The target is the phosphate-specific transport system accessory protein PhoU.

Target sequence: MHEIFLDELKKLNTQFMEMGVQVNELIDKGTRSFVDHNKKMAQEMIEQDKVVAKEAITIEKKALDLMALQQPVATDFRVVISILKATTDLERIGENANSIAVETVRVKGNPRIPDVEEIISRMTHQVRTMLIKVLTAYVQDDEKTAREMLDGHADVHYDYRKARKMIIDGVKKDPNVAVASASYFVIIRLLERISDHIVNLASWVIYKSSGDLFELINSEKETSEKETKEEAPKKSKKTKKK

Starting minibinder sequence: MASKIIYSIFPIIIGFIFNPYSSKSYDFLKFIYNSLSSIEFNFSDLSDDDKEPLEIFKELVEELMEEEEEEEKKKKK

Here is the predicted structure of the unmutated complex.
Amino acid sequence: MHEIFLDELKKLNTQFMEMGVQVNELIDKGTRSFVDHNKKMAQEMIEQDKVVAKEAITIEKKALDLMALQQPVATDFRVVISILKATTDLERIGENANSIAVETVRVKGNPRIPDVEEIISRMTHQVRTMLIKVLTAYVQDDEKTAREMLDGHADVHYDYRKARKMIIDGVKKDPNVAVASASYFVIIRLLERISDHIVNLASWVIYKSSGDLFELINSEKETSEKETKEEAPKKSKKTKKK
Amino acid sequence: MASKIIYSIFPIIIGFIFNPYSSKSYDFLKFIYNSLSSIEFNFSDLSDDDKEPLEIFKELVEELMEEEEEEEKKKKK
């Protein structure tokens, strides 16, 4: 019997879900501030950029304390390891969302490409939908949904390439959009990275349930260049990670 | 800060790469990639706000280099 462990784990899962909902709202605010030209909203978001990092530390500290005090056995050990790793991916998503808001400040007043901003809004909706789905799967231990999500970022990667081409063509047609285009390239990559971290969250759902480990998508690291047989060599990674 | 040396350079680089009167080539893209890497190496204490866009632009240039290389292979004999 380990009622204390299970009770503390329930509190930790609640805190993780609350962090996830907050991060999902940051994705929305970051993109809305950009497409709505709302510099004030972006600045407010930037000024609170440490909130997600502090929540991650709180969850991580509680998880480590739980490990030290309760000494969980095999399956319970995986549950605690899973939430530590999942919290790292969720923190990265929050950081990427904040970086989208930074671009709102940088692009102020420069000519834009409305069709690109439409794709950015669609990508934002896609990743927010994915995030809610994976968070729900995480707290419900829904391994089946998590396995289905392992390639769920494909539509976001397709939109990334479509937006990239549209930006390039726009700059060729009108060099005056170069400033906005610099921001567009950053934003579409950030949204693509968010989708990759969501797939990593799905991998942690699987890990805690069955112990299967998957190669994680490392969106932020110079590449580890590991290819699976089903993935293209140029799937947006190849960069450093954390 | 959000607005540093990086945001002075990136629009200029974008204008050069995607100029309608210039040909995008593997060697030109490689030169741009190497230039961005030199900035990263020489400015080791860049803020996080500057490091991330620099990395993303290196990734962009690398993607374009890979596509240019693959287009050359499709035209080969």

All structures and outcomes here come from computation, and none has been confirmed by experiment.

## Design 1

What does Y7Q+D45G+F57A do to the starting binder?

It is predicted to be neutral, so the start remains the parent sequence, on which the next mutations are made. In binder helix 1, Gln7 still rests against target Arg106 but loses the tyrosine's hydrogen bonds to it and to target Glu103. In helix 3, Ala57 gives up the ring's packing on target Ala182 and Phe185, while loop position 45 makes no lasting contact. The binder shifts, and its Phe10 and Pro11 reach target Ala182, which may compensate.

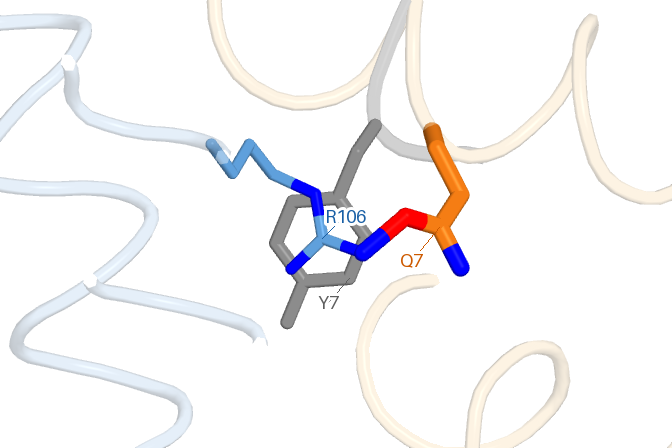
Y7Q beside target Arg106, with the old binder laid onto the new pose (old side chain gray, new one orange, target residues blue). These views use one predicted model apiece and draw its polar contacts as dashes; some don't hold up in repeat predictions, and the text doesn't count them.

## Design 2

How does Y7Q+P53R+F57G compare?

The calculation shows no clear preference, and the parent stays. In helix 3, Arg53 replaces a proline that only brushes the target and forms a salt bridge with target Glu103, though near the like-charged target Arg106. The pose shifts, and the new contacts may offset the lost bonds of binder Tyr7 and packing of Phe57.

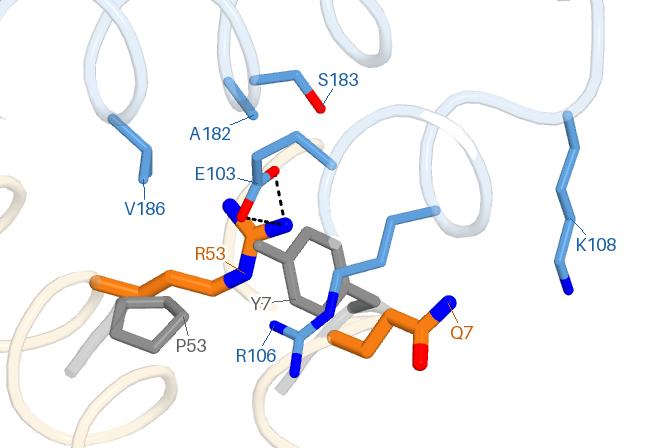
P53R and Y7Q with target Glu103, Arg106, Ala182 and Val186.

## Design 3

What happens with P11S+F41K+P53R?

This set is predicted to stabilize the complex and becomes the parent sequence. Binder Arg53 again pairs with target Glu103, now with binder Phe57 still present. Ser11 keeps contact with target Val179 but not Ala178, and Lys41 in helix 2 stays off the interface. The salt bridge plausibly helps, although no mutation is tested alone.

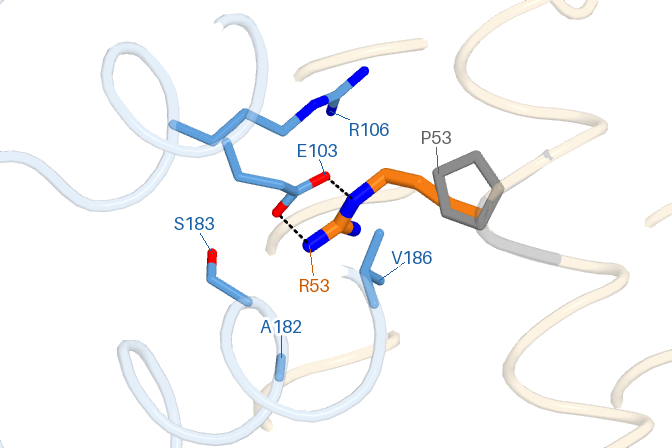
P53R with target Glu103, Arg106 and Val186.

## Design 4

What is the effect of P20R+E55M+L60R?

It is strongly disfavored by the calculation and is dropped. No reliable pose emerges, so only the old contacts offer clues. Binder Pro20 lies against target Lys172, Glu55 grazes target Lys221, and Leu60 packs against target Arg164 and Phe185. Arginine at position 60 would trade that nonpolar contact for a positive charge beside another, a possible cause.

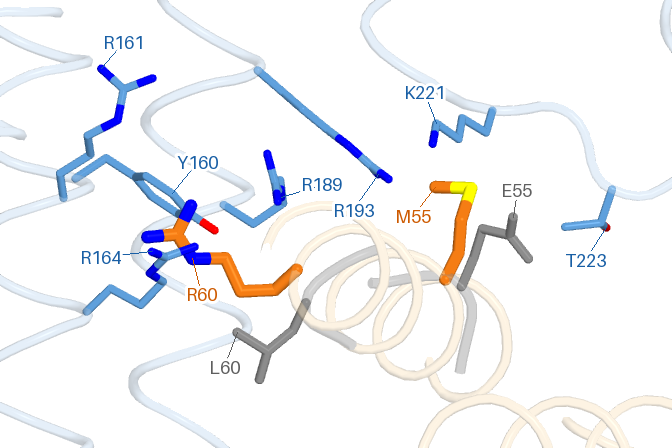
L60R and E55M, laid onto the earlier design's pose, near target Arg164, Arg189 and Lys221.

## Design 5

How does Y7S+E55W+E59Y fare?

The design is expected to be a weaker binder and is set aside. Binder Glu59 forms salt bridges with target Arg189 and Arg193, whereas Tyr59 merely leans on the first. In the shifted pose, binder Glu63 also loses its bridge to target Arg189. Ser7 hydrogen-bonds to target Arg106 and Trp55 meets target Glu220, apparently too little to replace the charge pairs.

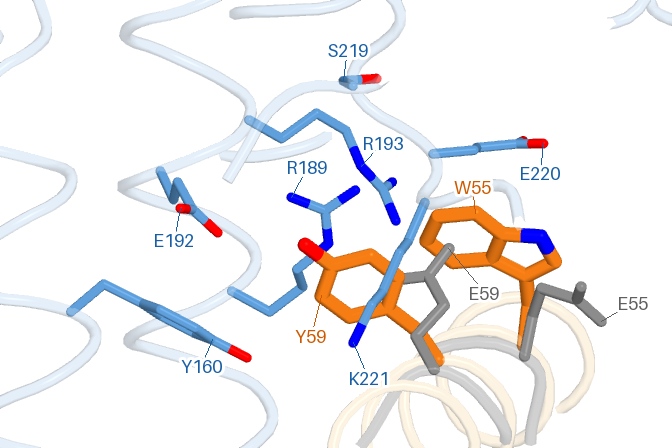
E59Y and E55W with target Arg189, Arg193 and Glu220.

## Design 6

What follows from E40F+E55N+E63R?

The combination is predicted to be deleterious, so the parent stands. Binder Arg63 keeps the hydrogen bond to target Tyr160 and pairs with target Glu192, but forfeits the glutamate's bridges to target Arg164 and Arg189. Binder Glu59 also loses target Arg193. Positions 40 and 55 make little or no contact, so the charge reversal is the likeliest cause.

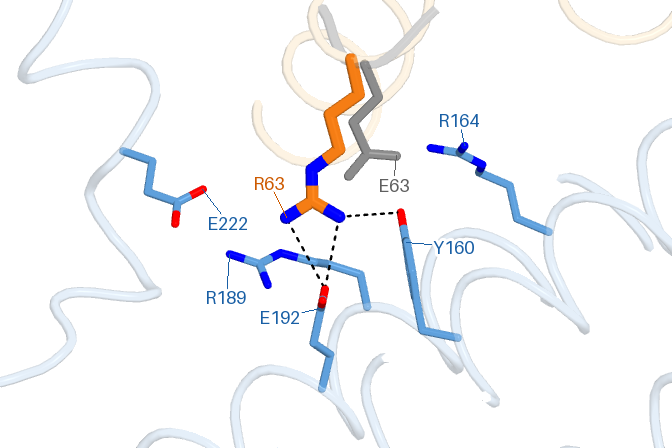
E63R among target Tyr160, Arg164, Arg189 and Glu192.

## Design 7

What does R53D+E63W+L64V do?

It is predicted to destabilize the complex greatly and is discarded. The binder cannot be placed with confidence. Its Asp53 would face target Glu103 with a like charge, and Trp63 could not form salt bridges with target Arg164 and Arg189. Binder Leu64 only skims target Ile168, so its replacement may matter less.

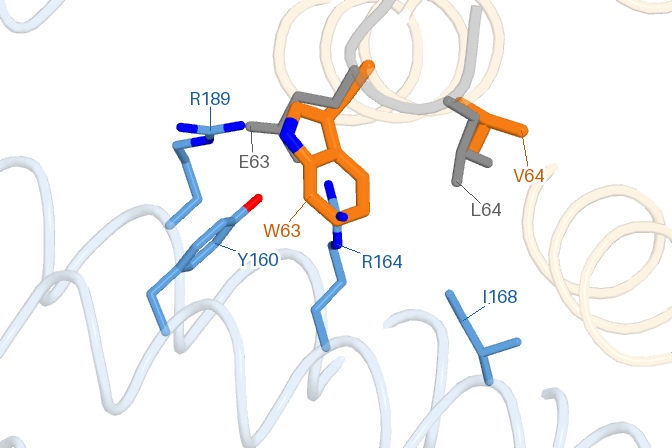
E63W and L64V, laid onto the earlier design's pose, with target Tyr160, Arg164, Ile168 and Arg189.

## Design 8

How does the complex respond to I56V+F57L+E63K?

The calculation heavily disfavors this design, which yields no dependable pose and is not kept. In the parent, Ile56 nestles among target Val186, Arg189, Leu190 and Arg193, and Phe57 covers target Ala182 and Val186. Shrinking both may loosen the packing, while Lys63 would bring positive charge to the target's arginines.

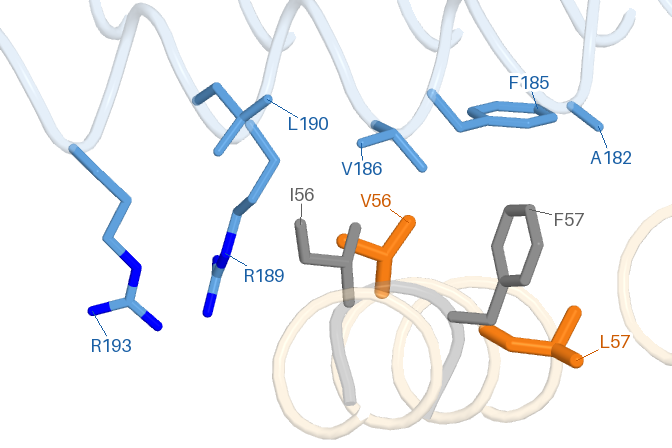
I56V and F57L with target Ala182, Val186, Arg189 and Leu190.

## Design 9

What comes of G15I+N19G+S37K?

These mutations are predicted to be beneficial and are carried forward. In helix 1, Ile15 packs against target Ala178, which glycine hardly reaches. Gly19 lightly touches target Val171 and Lys172, and neighboring binder Pro20 gains contact with target Pro175. Lys37 has no steady partner. Added nonpolar surface and a more pliable loop may both contribute.

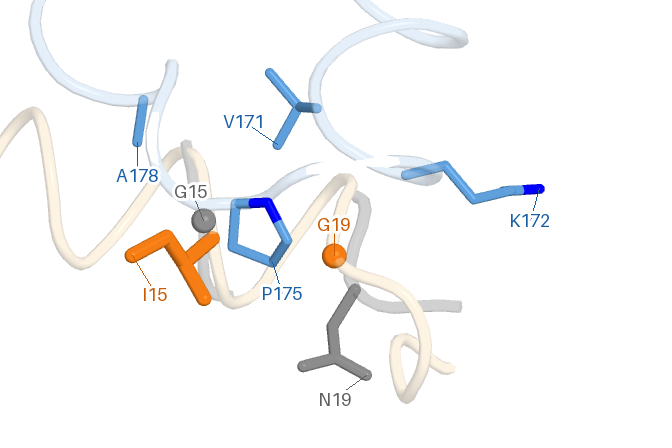
G15I and N19G with target Val171, Lys172, Pro175 and Ala178.

## Design 10

Where does D50K+I56P+E67Y lead?

A much weaker binder is expected, and the parent is retained. No trustworthy pose is found. The mutations remove the salt bridges from binder Asp50 to target Arg106 and from binder Glu67 to target Arg164. Proline also replaces the well-packed Ile56 and, lacking a backbone amide hydrogen, may distort helix 3.

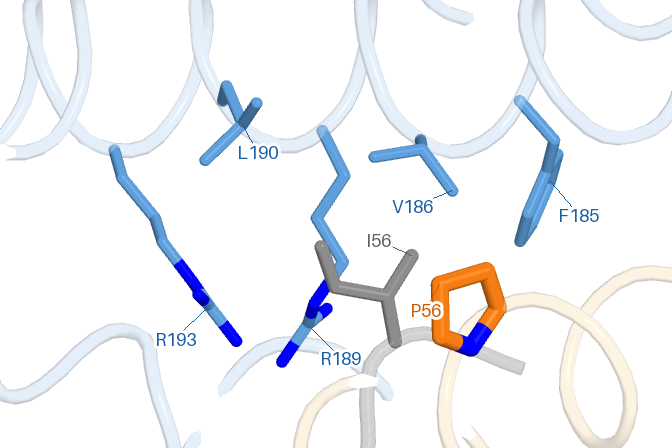
I56P with target Val186, Arg189, Leu190 and Arg193.

## Design 11

What does E52A+E66D+E69Q change?

The predicted effect is neutral, and the set is not adopted. Ala52 loses a hydrogen bond to target Ser99 and a salt bridge to target Arg193. Asp66 drops a hydrogen bond to the backbone of target Lys240, and position 69 stays unengaged. Binder Glu59 also pairs with target Arg193, which may make Glu52 dispensable.

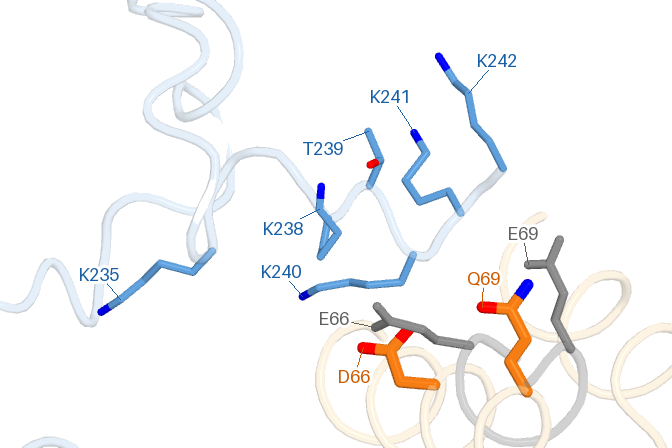
E66D and E69Q near target Lys238, Thr239 and Lys240.

## Design 12

How does F18Y+E63I turn out?

The pair is predicted to be highly deleterious and is rejected. Binder Tyr18 still touches target Ile168 and Val171 but loses target Phe185 and a backbone hydrogen bond with target Lys172. Ile63 rests on target Arg164 without the glutamate's salt bridges or hydrogen bond, and the pose shifts. A hydroxyl in a nonpolar patch, the missing charge, or both could be responsible.

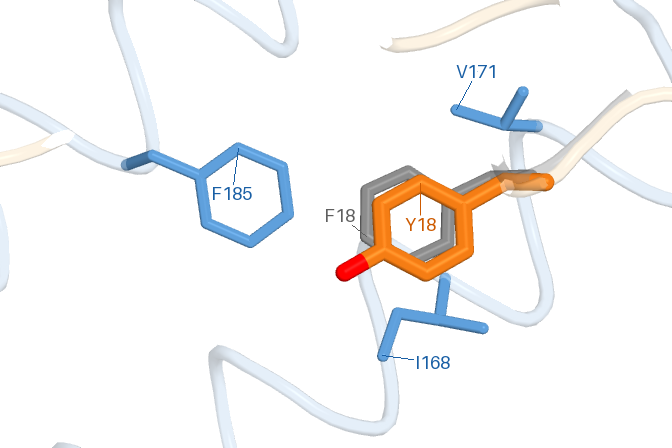
F18Y with target Ile168, Val171 and Phe185.

## Design 13

What is the result of M1S+Y7Q+K77Q?

The calculation favors it, making it the parent sequence. Binder Gln7 lies against target Arg106 as the tyrosine does, and neither terminal residue holds a contact. Elsewhere, binder Phe57 gains packing on target Phe185, but the mutated residues' own contacts do not explain the gain.

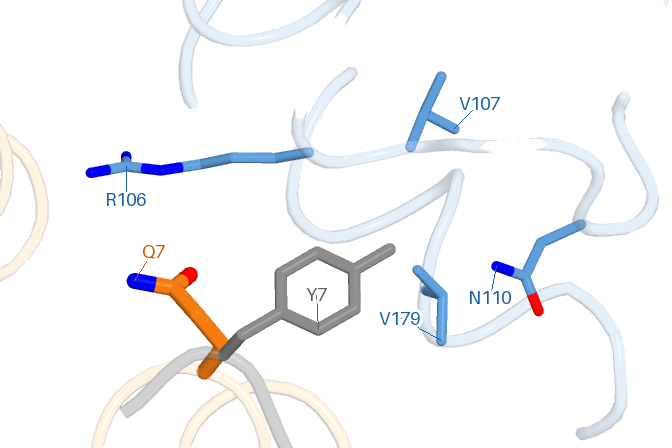
Y7Q with target Arg106, Val107, Asn110 and Val179.

## Design 14

What happens with Q7F+G19F+D49P?

This set is predicted to destabilize the complex and is left behind. Phe7 adds contact with target Val179 and Phe19 with target Pro175, while Pro49 largely loses target Val102. The binder shifts, separating its Ile14 from target Ala178 and its Pro20 from target Pro175, and breaking the backbone bond between its Phe18 and target Lys172. The new rings may come at the expense of the existing fit.

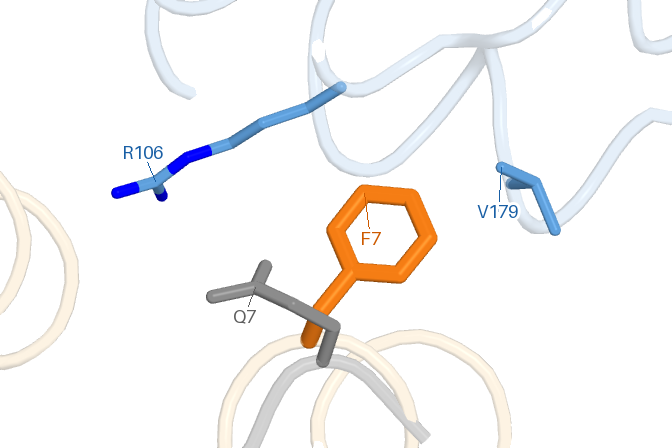
Q7F with target Arg106 and Val179.

## Design 15

How does E59Q+E67W compare with the parent?

It is expected to bind more weakly, so the parent stays. Binder Gln59 still reaches target Arg189 and Arg193, but through hydrogen bonds instead of salt bridges, and Trp67 loses the bridge to target Arg164. This suggests that these arginines prefer charged partners.

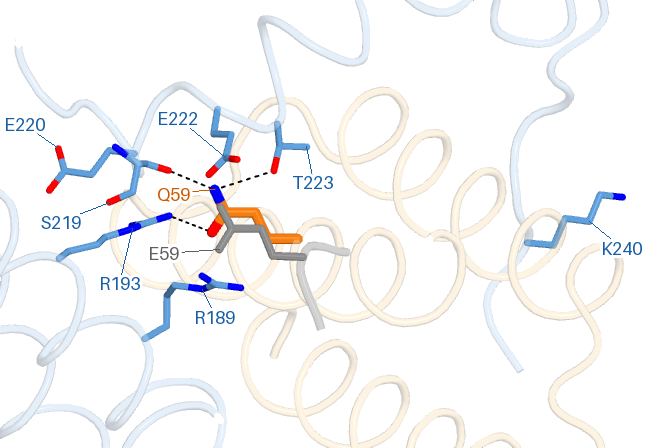
E59Q with target Arg189, Arg193 and Ser219.

## Design 16

What is the effect of F16K+S38F?

The pair is predicted to be neutral and is not carried forward. Neither binder position, in helices 1 and 2 respectively, engages the target before or after. The pose shifts and binder Phe57 leaves target Val186, at no evident cost.

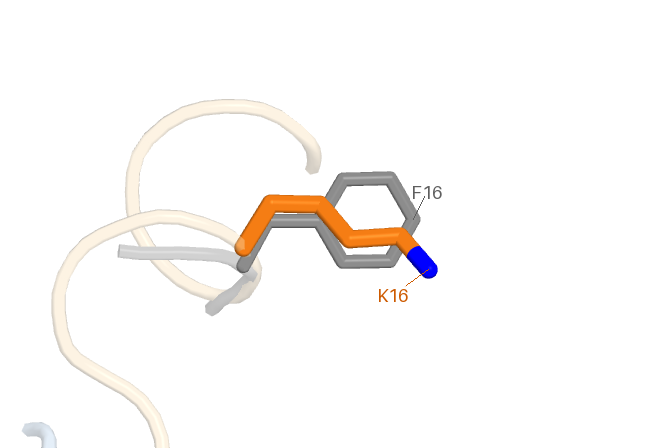
F16K, with no target residue near enough to draw.

## Design 17

How does F10L+E40L fare?

It is favored by the calculation and becomes the parent sequence. Binder Leu10, like the phenylalanine, only grazes target Ala182, and position 40 stays off the interface. Binder Arg53 gains packing on target Val186 while Gln7 loses target Arg106. These contacts offer no clear explanation.

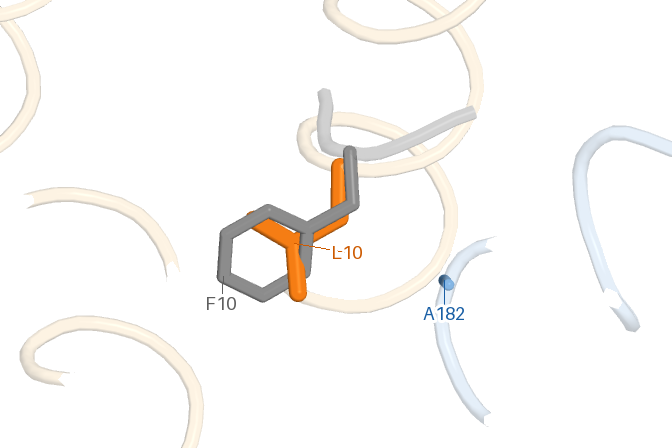
F10L beside target Ala182.

## Design 18

What does I9T+S38F do?

Predicted binding is essentially unchanged, and the parent is kept. Neither binder position has a lasting target contact, and binder Arg53 loses its packing on target Val186 without apparent penalty.

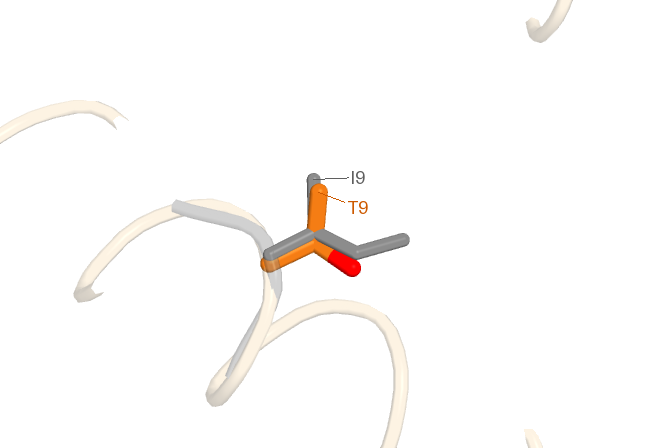
I9T, with no target residue close enough to show.

## What the predictions favor

The best overall is design 17, which is expected to be a much stronger binder than the start and has a confidently predicted interface. It carries M1S+Y7Q+F10L+P11S+G15I+N19G+S37K+E40L+F41K+P53R+K77Q.

Final sequence: SASKIIQSILSIIIIFIFGPYSSKSYDFLKFIYNSLKSILKNFSDLSDDDKERLEIFKELVEELMEEEEEEEKKKKQ

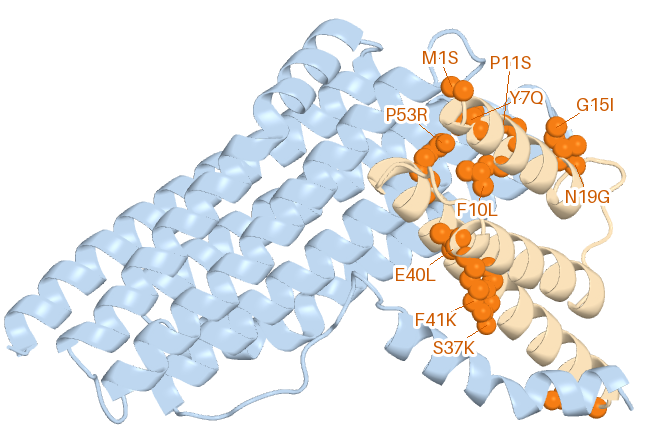
The final complex, with the target pale blue, the binder pale orange and side chains that differ from the start as orange spheres.

The predictions favor nonpolar side chains over the target patch running through Ile168, Val171, Ala178, Ala182, Phe185 and Val186. The binder supplies Ile14, Ile15 and Phe18 from helix 1 and Ile56, Phe57 and Leu60 from helix 3, with its Pro20 resting on target Pro175.

They also favor complementary charges along helix 3. Binder Glu59 pairs with target Arg189 and Arg193, binder Glu63 and Glu67 with target Arg164, and binder Asp50 with target Arg106. A positive residue appears to suit position 53, opposite target Glu103. Not every contact seems essential, since designs lacking binder Tyr7, Glu52 or Phe57 can hold their ground.

The predictions argue against neutral or positive replacements for binder Glu59, Glu63 and Glu67, valine or proline at 56, arginine at 60, and tyrosine at 18. Because these mutations all come in combinations, each preference remains an inference.